The binder covers a patch of β-strands and neighbouring loops on a DUF503 domain-containing protein from a Clostridiales bacterium. On this surface, leucines and a histidine lie among charged and polar side chains.

The target sequence is: MRHRSGGLPGREGGGRDRGLHRGGGPGLIVGTCLLRLHLSEARSLKDKRQVVTSLMTRLRTRFGVSVAELDEQETWQLATLGVACVSASETVCRRLLDNLVAWTERAGPFEVLEASIEIR

The starting design, a 93-residue minibinder, is: EFIEILRRFIKSPSLSPQLRTILRYLLKFLEKPPKSERDYLRRMRRFLRIFERELEQAKKEGNDDEFRALEKFYKKLEKYVRRRERRLRRRRR

Backbone model:
Amino acid sequence: MRHRSGGLPGREGGGRDRGLHRGGGPGLIVGTCLLRLHLSEARSLKDKRQVVTSLMTRLRTRFGVSVAELDEQETWQLATLGVACVSASETVCRRLLDNLVAWTERAGPFEVLEASIEIR
Amino acid sequence: EFIEILRRFIKSPSLSPQLRTILRYLLKFLEKPPKSERDYLRRMRRFLRIFERELEQAKKEGNDDEFRALEKFYKKLEKYVRRRERRLRRRRR
Repeated sequence: MRHRSGGLPGREGGGRDRGLHRGGGPGLIVGTCLLRLHLSEARSLKDKRQVVTSLMTRLRTRFGVSVAELDEQETWQLATLGVACVSASETVCRRLLDNLVAWTERAGPFEVLEASIEIR
Repeated sequence: EFIEILRRFIKSPSLSPQLRTILRYLLKFLEKPPKSERDYLRRMRRFLRIFERELEQAKKEGNDDEFRALEKFYKKLEKYVRRRERRLRRRRR
């Protein structure tokens, strides 16, 4: 009788990761990008909401980054987005953020006023 | 130099806070430009498009003082960009 049964117990054992960090080696690099946008075709606050929400979703989906809208002063023609990513490699973070900026420059009905990349 | 023209224009009393904010972004860019002339001109052309939209908005809103001041600045910016574009094309030939 040759029957496969897959009943393995859980492997949750071992837990000892207290403290938020374990590892002796760092390898954690955080890259950030500040995107400042002019929404050239926005004609209402509703238009701004639609453009910004769509862009944020596309950035998350395409690049796997964390994105938040940072308040821009009262004007609906301007928007500021904060982007963050993590990696073991500074080169990987910078390349991803460079690609993200280049893609954003082509992506929609807006213009990029400034893109500031920092690696931490 | 063009940066000095911009610094004076930012101080003009006829500008809305929104337009001052955009002009400050342009100033920040001019103070730390990319090394590539092609990248520099690409971003400058984006500012031209932005100011075209701001001109349209100032006219629609009937803000005549802002419109006139921005129009004078825009012509200077456009001339500056076009001269550098022609110089870049000649170096490529």

Two binder helices meet the patch. From helix 2, T21, I22 and Y25 together cover the target's R36, H38, L78 and L113. From helix 3, F47 and I50 rest on target L113, while charged residues reach the surrounding surface. All structures and binding effects here are computed, and would need confirming by experiment.

## Round 1: Y25→E

Is Y25→E, in helix 2, predicted to gain or lose affinity compared with the starting design? It loses a great deal. The tyrosine hydrogen-bonds to target R36 and lies against both R36 and L113. Glutamate might seem a natural partner for arginine, but no reliable bound structure emerges, suggesting that charge cannot substitute for the ring.

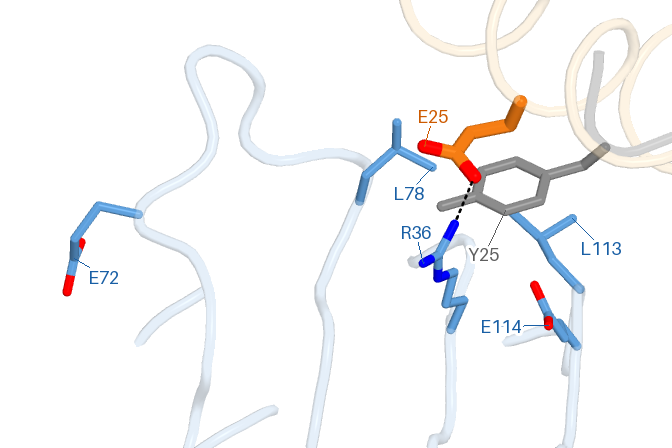
Y25→E, with the old side chain gray, the new one orange, and target residues including R36, L113 and E114 blue. Each close-up shows one of several predicted models, with close polar atoms joined by dashes; the discussion ignores those that don't recur across predictions.

## Round 2: I50→V

Is I50→V, in helix 3, predicted to strengthen or weaken binding? It is predicted to strengthen it, and becomes the best design so far. Valine, one carbon smaller, stays against target H38 and E111 but gives up L113. Elsewhere, binder Q18 reaches target L78, and binder Q57 loses its hydrogen bond to target Q77. The smaller side chain may let the helices settle more comfortably.

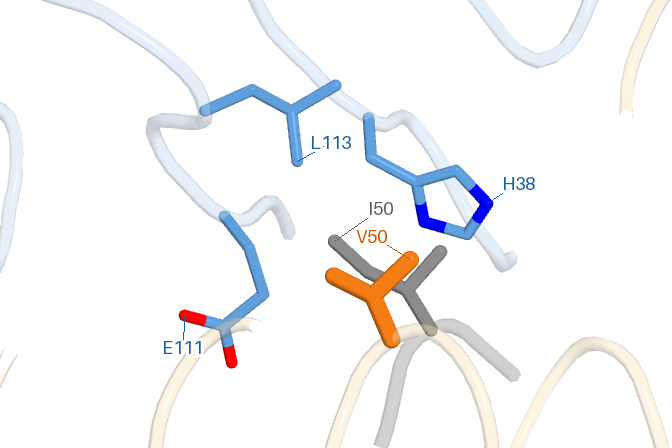
I50→V beside target H38, E111 and L113.

## Round 3: R46→E

Would you call R46→E a gain, a loss or neutral for predicted binding? Neutral, so it is not kept. This helix 3 position trades a salt bridge with target E105 for a like-charge encounter. Compensation may come from the glutamate's hydrogen bond to the target's V112 backbone, and from binder R42 taking over the bridge to E105.

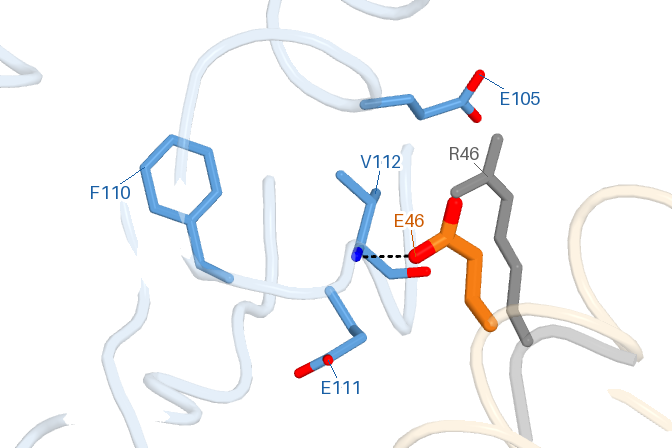
R46→E near target E105, E111 and V112.

## Round 4: V50→Q and E54→Q

True or false: V50→Q with E54→Q is expected to outperform the best design so far? False, it falls far short. Both original helix 3 residues meet target H38, one by packing and one by hydrogen bonding. With two glutamines the binder cannot be placed reliably, and we cannot tell which replacement is responsible.

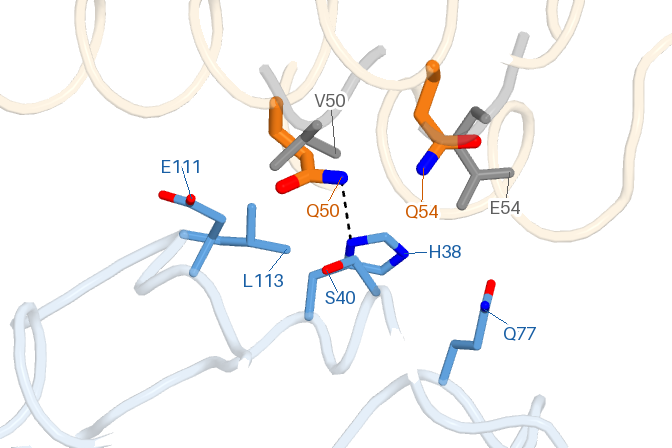
V50→Q and E54→Q with target H38, Q77, E111 and L113.

## Round 5: E54→D and K60→R

Would E54→D with K60→R hurt the binder's modelled grip? Yes, severely, leaving no dependable picture of the complex. In helix 3, aspartate shortens the side chain that reaches target H38, while arginine keeps a positive charge where lysine sits near the target's R43. Lost reach is plausible, but either replacement could be the cause.

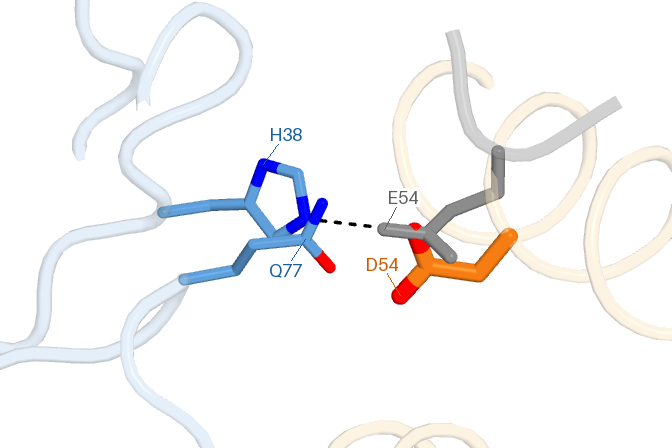
E54→D beside target H38 and Q77.

## Round 6: R43→Q

Does the binder gain or lose computed affinity with R43→Q? It gains, and the replacement is carried forward. The helix 3 arginine hydrogen-bonds to the target backbone at L113, whereas glutamine bonds at both V112 and L113. An amide can donate and accept hydrogen bonds, which probably suits this exposed stretch of strand.

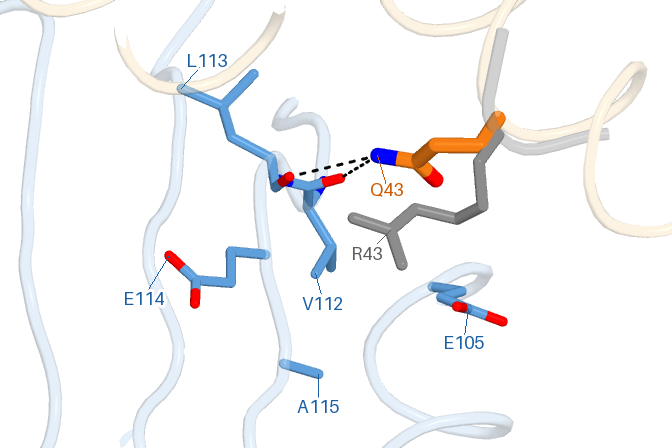
R43→Q alongside target V112, L113 and E114.

## Round 7: R49→V

Should we expect R49→V to strengthen or weaken binding? Neither: predicted binding stays about the same, and arginine remains. Valine gives up helix 3's salt bridge to target E111 and hardly reaches that residue. Binder K28 also parts from target E114. These bridges may add little, or new packing, such as binder I22 against target L113, may offset them.

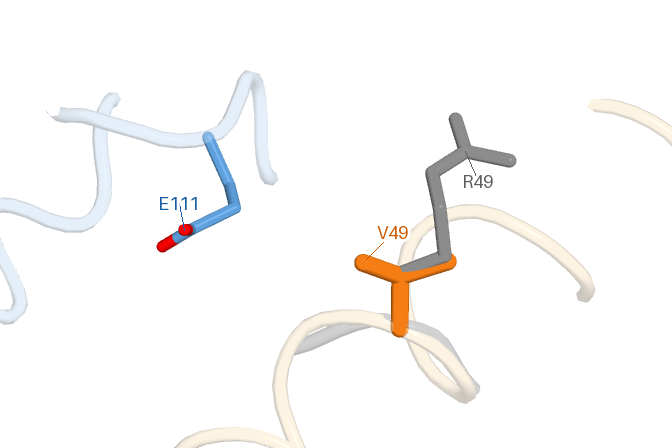
R49→V near target E111, with the old binder laid onto the new pose.

## Round 8: K28→Y

Is K28→Y a predicted gain, a loss or neutral? A loss. The helix 2 lysine lies against target E114 and forms a salt bridge with it, while tyrosine finds no lasting partner. Losing the charge pair may matter, though it also disappears in round 7 without a net cost. Here binder Q43 additionally loses its bond to the target's V112 backbone.

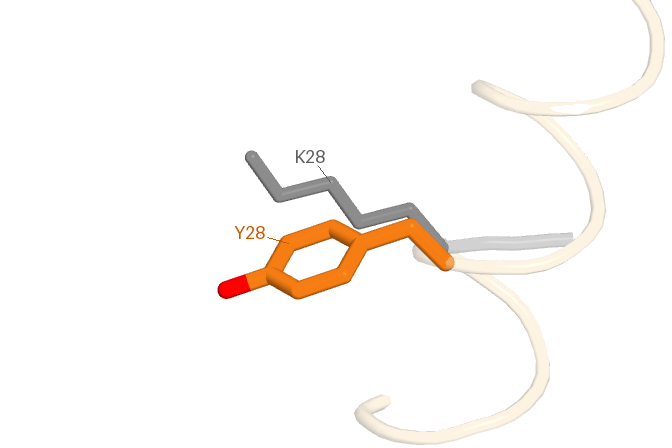
K28→Y, with the old binder laid onto the new pose and no target residue close enough to draw.

## Round 9: Y25→F and F47→V

True or false: Y25→F with F47→V is predicted to beat the best design so far? False, it does far worse. Phenylalanine preserves the packing on target R36 and L113, but lacks the hydroxyl that bonds to R36. Over in helix 3, valine only grazes target L113, and the binder shifts position. Either loss, or both, could explain the result.

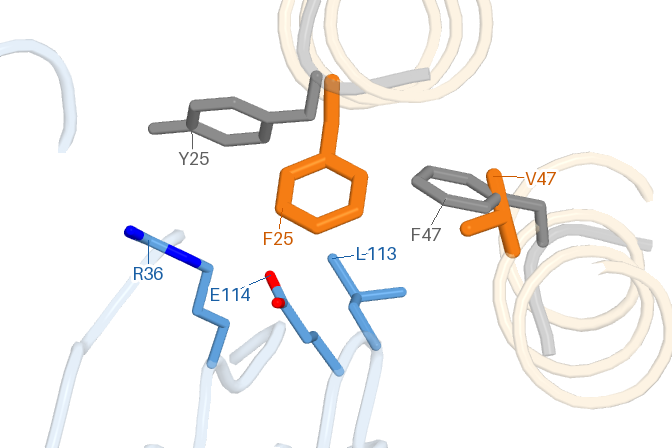
Y25→F and F47→V by target R36, L113 and E114, with the old binder laid onto the new pose.

## Round 10: Y25→E

Would Y25→E hurt the predicted grip now that the binder carries V50 and Q43? Yes, once again badly. With the ring and its hydrogen bond to target R36 removed, no convincing bound arrangement appears. The improvements in helix 3 apparently cannot cover for this loss in helix 2.

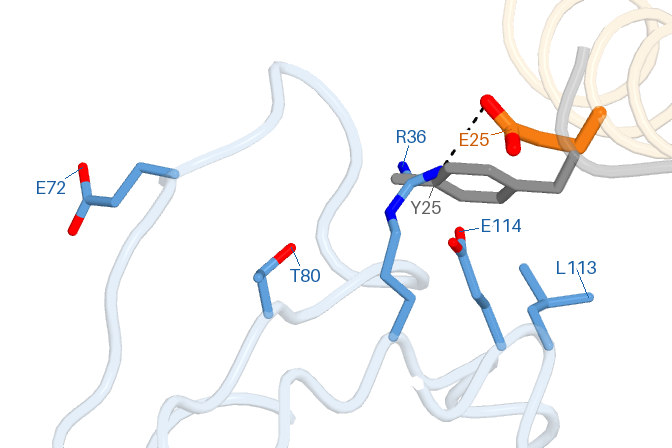
Y25→E among target R36, T80, L113 and E114.

## Round 11: I22→A and Y25→L

Does pairing I22→A with Y25→L raise or lower modelled affinity? It lowers it sharply, and the binder's placement becomes uncertain. Alanine removes most of the side chain covering target H38 and L78, while leucine lacks the ring and hydroxyl that meet target R36. Helix 2 probably loses too much contact surface, though the two effects cannot be separated.

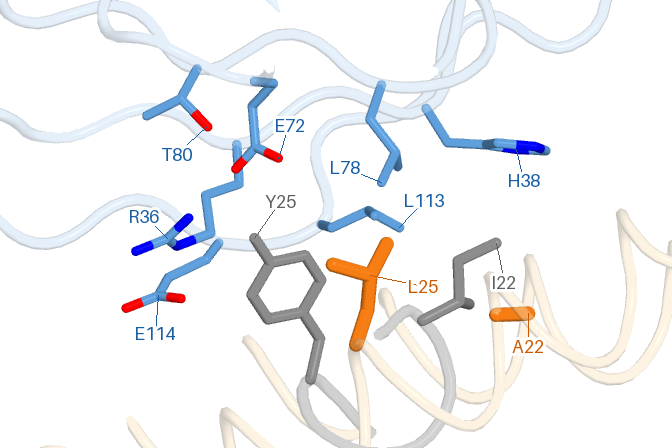
I22→A and Y25→L facing target R36, H38, L78 and L113.

## Round 12: E54→Y

Is E54→Y predicted to strengthen or weaken binding? To weaken it greatly. Yet tyrosine keeps the hydrogen bond to target H38, rests against it and adds a bond to target Q77. These contacts do not explain the loss. The missing negative charge may contribute, as may binder K28 now sitting near the like-charged target R36.

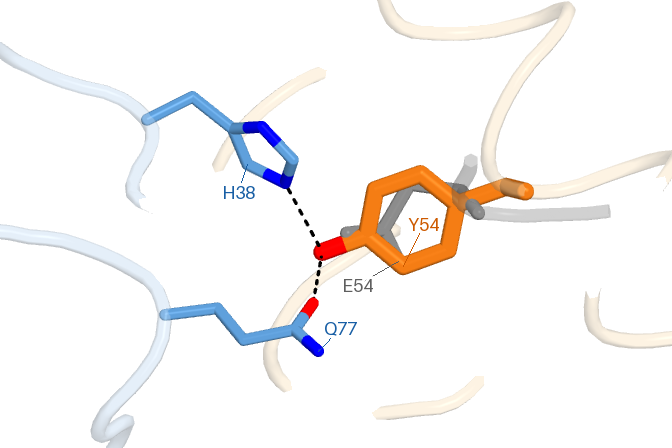
E54→Y next to target H38 and Q77.

## Round 13: T21→V

How would you class T21→V for computed binding: gain, loss or neutral? It is a loss. Threonine and valine are similar in shape, and both lean from helix 2 onto target L78. The contacts offer no explanation, although the hydroxyl may be better suited to partly polar surroundings.

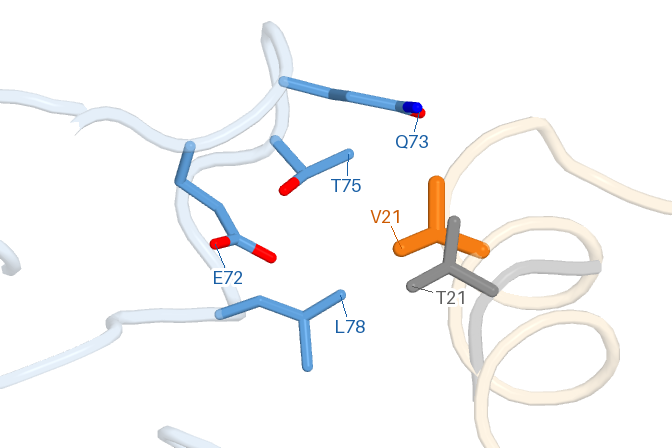
T21→V near target E72, Q73, T75 and L78.

## Round 14: Q18→T and R46→A

True or false: Q18→T with R46→A is expected to outperform the best design so far? True, and both are carried forward. In helix 2, glutamine touches target T75 and hydrogen-bonds to Q77; threonine instead bonds to T75 and nestles against Q77 and L78. In helix 3, alanine abandons the salt bridge to target E105 and scarcely meets E111. A closer fit to the loop may help, but neither replacement can take sole credit.

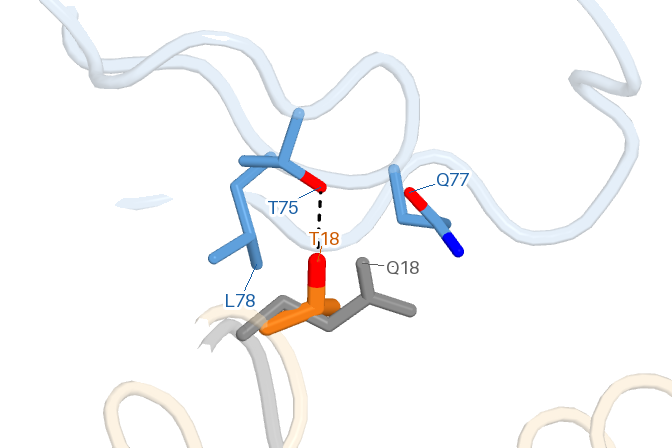
Q18→T against target T75, Q77 and L78.

## Round 15: R49→A and E54→Q

Would R49→A with E54→Q loosen the modelled grip? Yes, predicted binding weakens. Alanine loses the salt bridge to target E111, while glutamine keeps a hydrogen bond to target H38 and adds one to Q77. Since valine is tolerated at binder position 49, suspicion falls on the lost charge at 54, but this pair does not prove it.

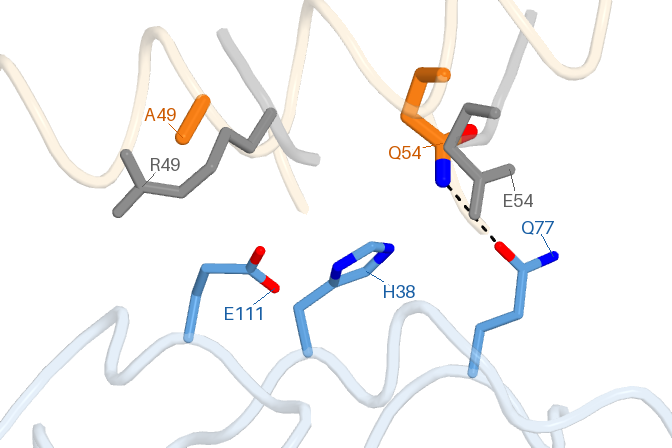
R49→A and E54→Q with target H38, Q77 and E111.

## Round 16: F47→H and E54→Y

Does F47→H with E54→Y gain or lose predicted affinity? It loses. Histidine stays against target L113 and adds a bond to its backbone, and tyrosine still bonds to target H38. However, the binder shifts, and its T18 lets go of target T75, Q77 and L78. The local additions may come at the expense of the fit elsewhere.

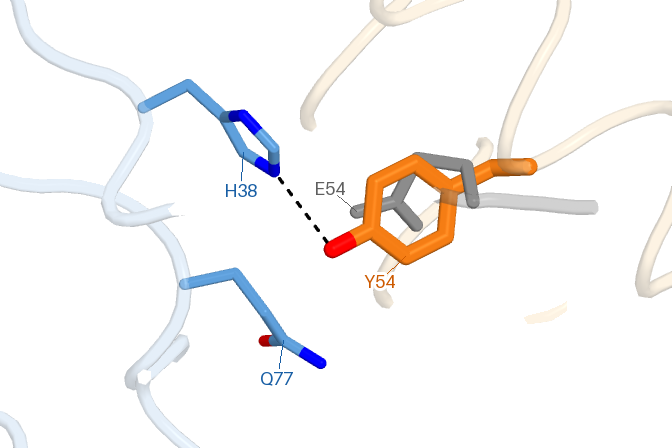
E54→Y beside target H38 and Q77.

## Round 17: Y25→I

Is Y25→I expected to make binding stronger or weaker? Much weaker. The binder moves, and isoleucine lies on target A68, G82 and V83 rather than R36 and L113. Hydrophobic character alone seems insufficient to hold this position where tyrosine holds it.

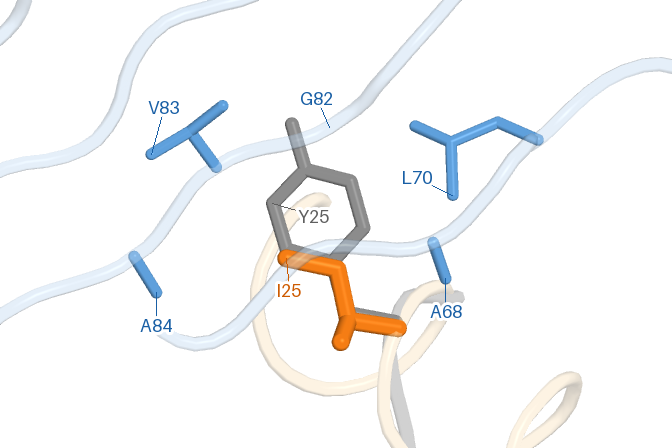
Y25→I by target A68, G82 and V83, with the old binder laid onto the new pose.

## Round 18: R38→E

Gain, loss or neutral: what is predicted for the binder's R38→E? Neutral, and it is not adopted. Neither side chain makes a lasting target contact from this part of helix 3, which probably explains why reversing the charge matters so little.

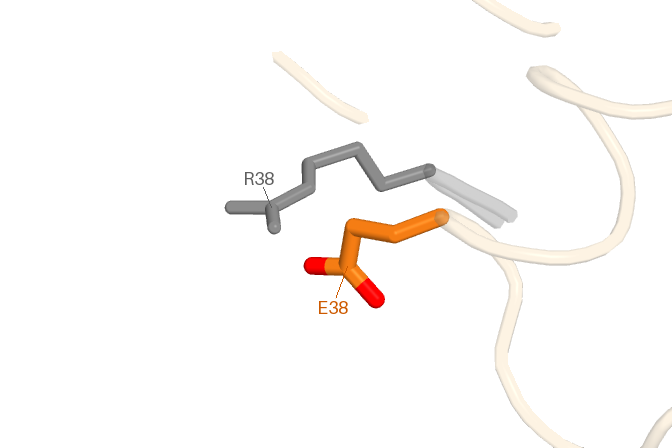
R38→E, with no target residue near enough to draw.

## Round 19: I22→Q

True or false: I22→Q is predicted to bind better than the best design so far? False, it fares far worse. Isoleucine presents a branched, nonpolar surface to target H38 and L78. With glutamine there is no trustworthy bound structure, suggesting that a flexible, polar side chain fits poorly here.

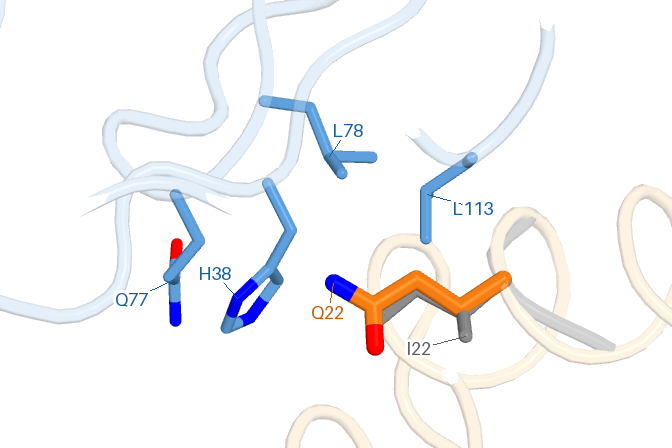
I22→Q near target H38, L78 and L113, with the variant laid onto the earlier design's pose.

## What the target asks of a binder

The overall best design comes from round 14 and carries Q18→T, R43→Q, R46→A and I50→V. It is predicted to bind far better than the start, and its interface is modelled with confidence.

Its sequence is: EFIEILRRFIKSPSLSPTLRTILRYLLKFLEKPPKSERDYLRQMRAFLRVFERELEQAKKEGNDDEFRALEKFYKKLEKYVRRRERRLRRRRR

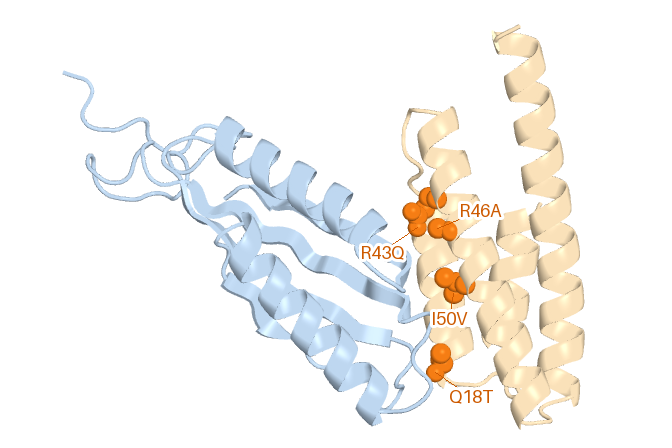
The final complex, with the target pale blue, the binder pale orange and the side chains that differ from the start as orange spheres.

So what do the predictions favor? At the centre, they favor nonpolar cover for the target's H38, L78 and L113. The binder supplies it with isoleucine at 22, a compact valine at 50 and tyrosine at 25, whose hydroxyl also reaches target R36. Phenylalanine at 47 belongs to this group, though it is only ever replaced alongside another residue.

Around that centre, they favor well-placed polar groups on the binder: glutamine at 43 for the strand backbone, glutamate at 54 for target H38, lysine at 28 for target E114, and threonine at 21 beside target L78. Threonine at 18, against the loop, is favored together with alanine at 46. The binder's charges at 38, 46 and 49 appear more negotiable.

The predictions warn against removing the ring at binder position 25, putting glutamine at 22, or exchanging the glutamate at 54 for a bulky aromatic. They also discourage adding contacts for their own sake, since several variants gain a hydrogen bond and still lose computed affinity.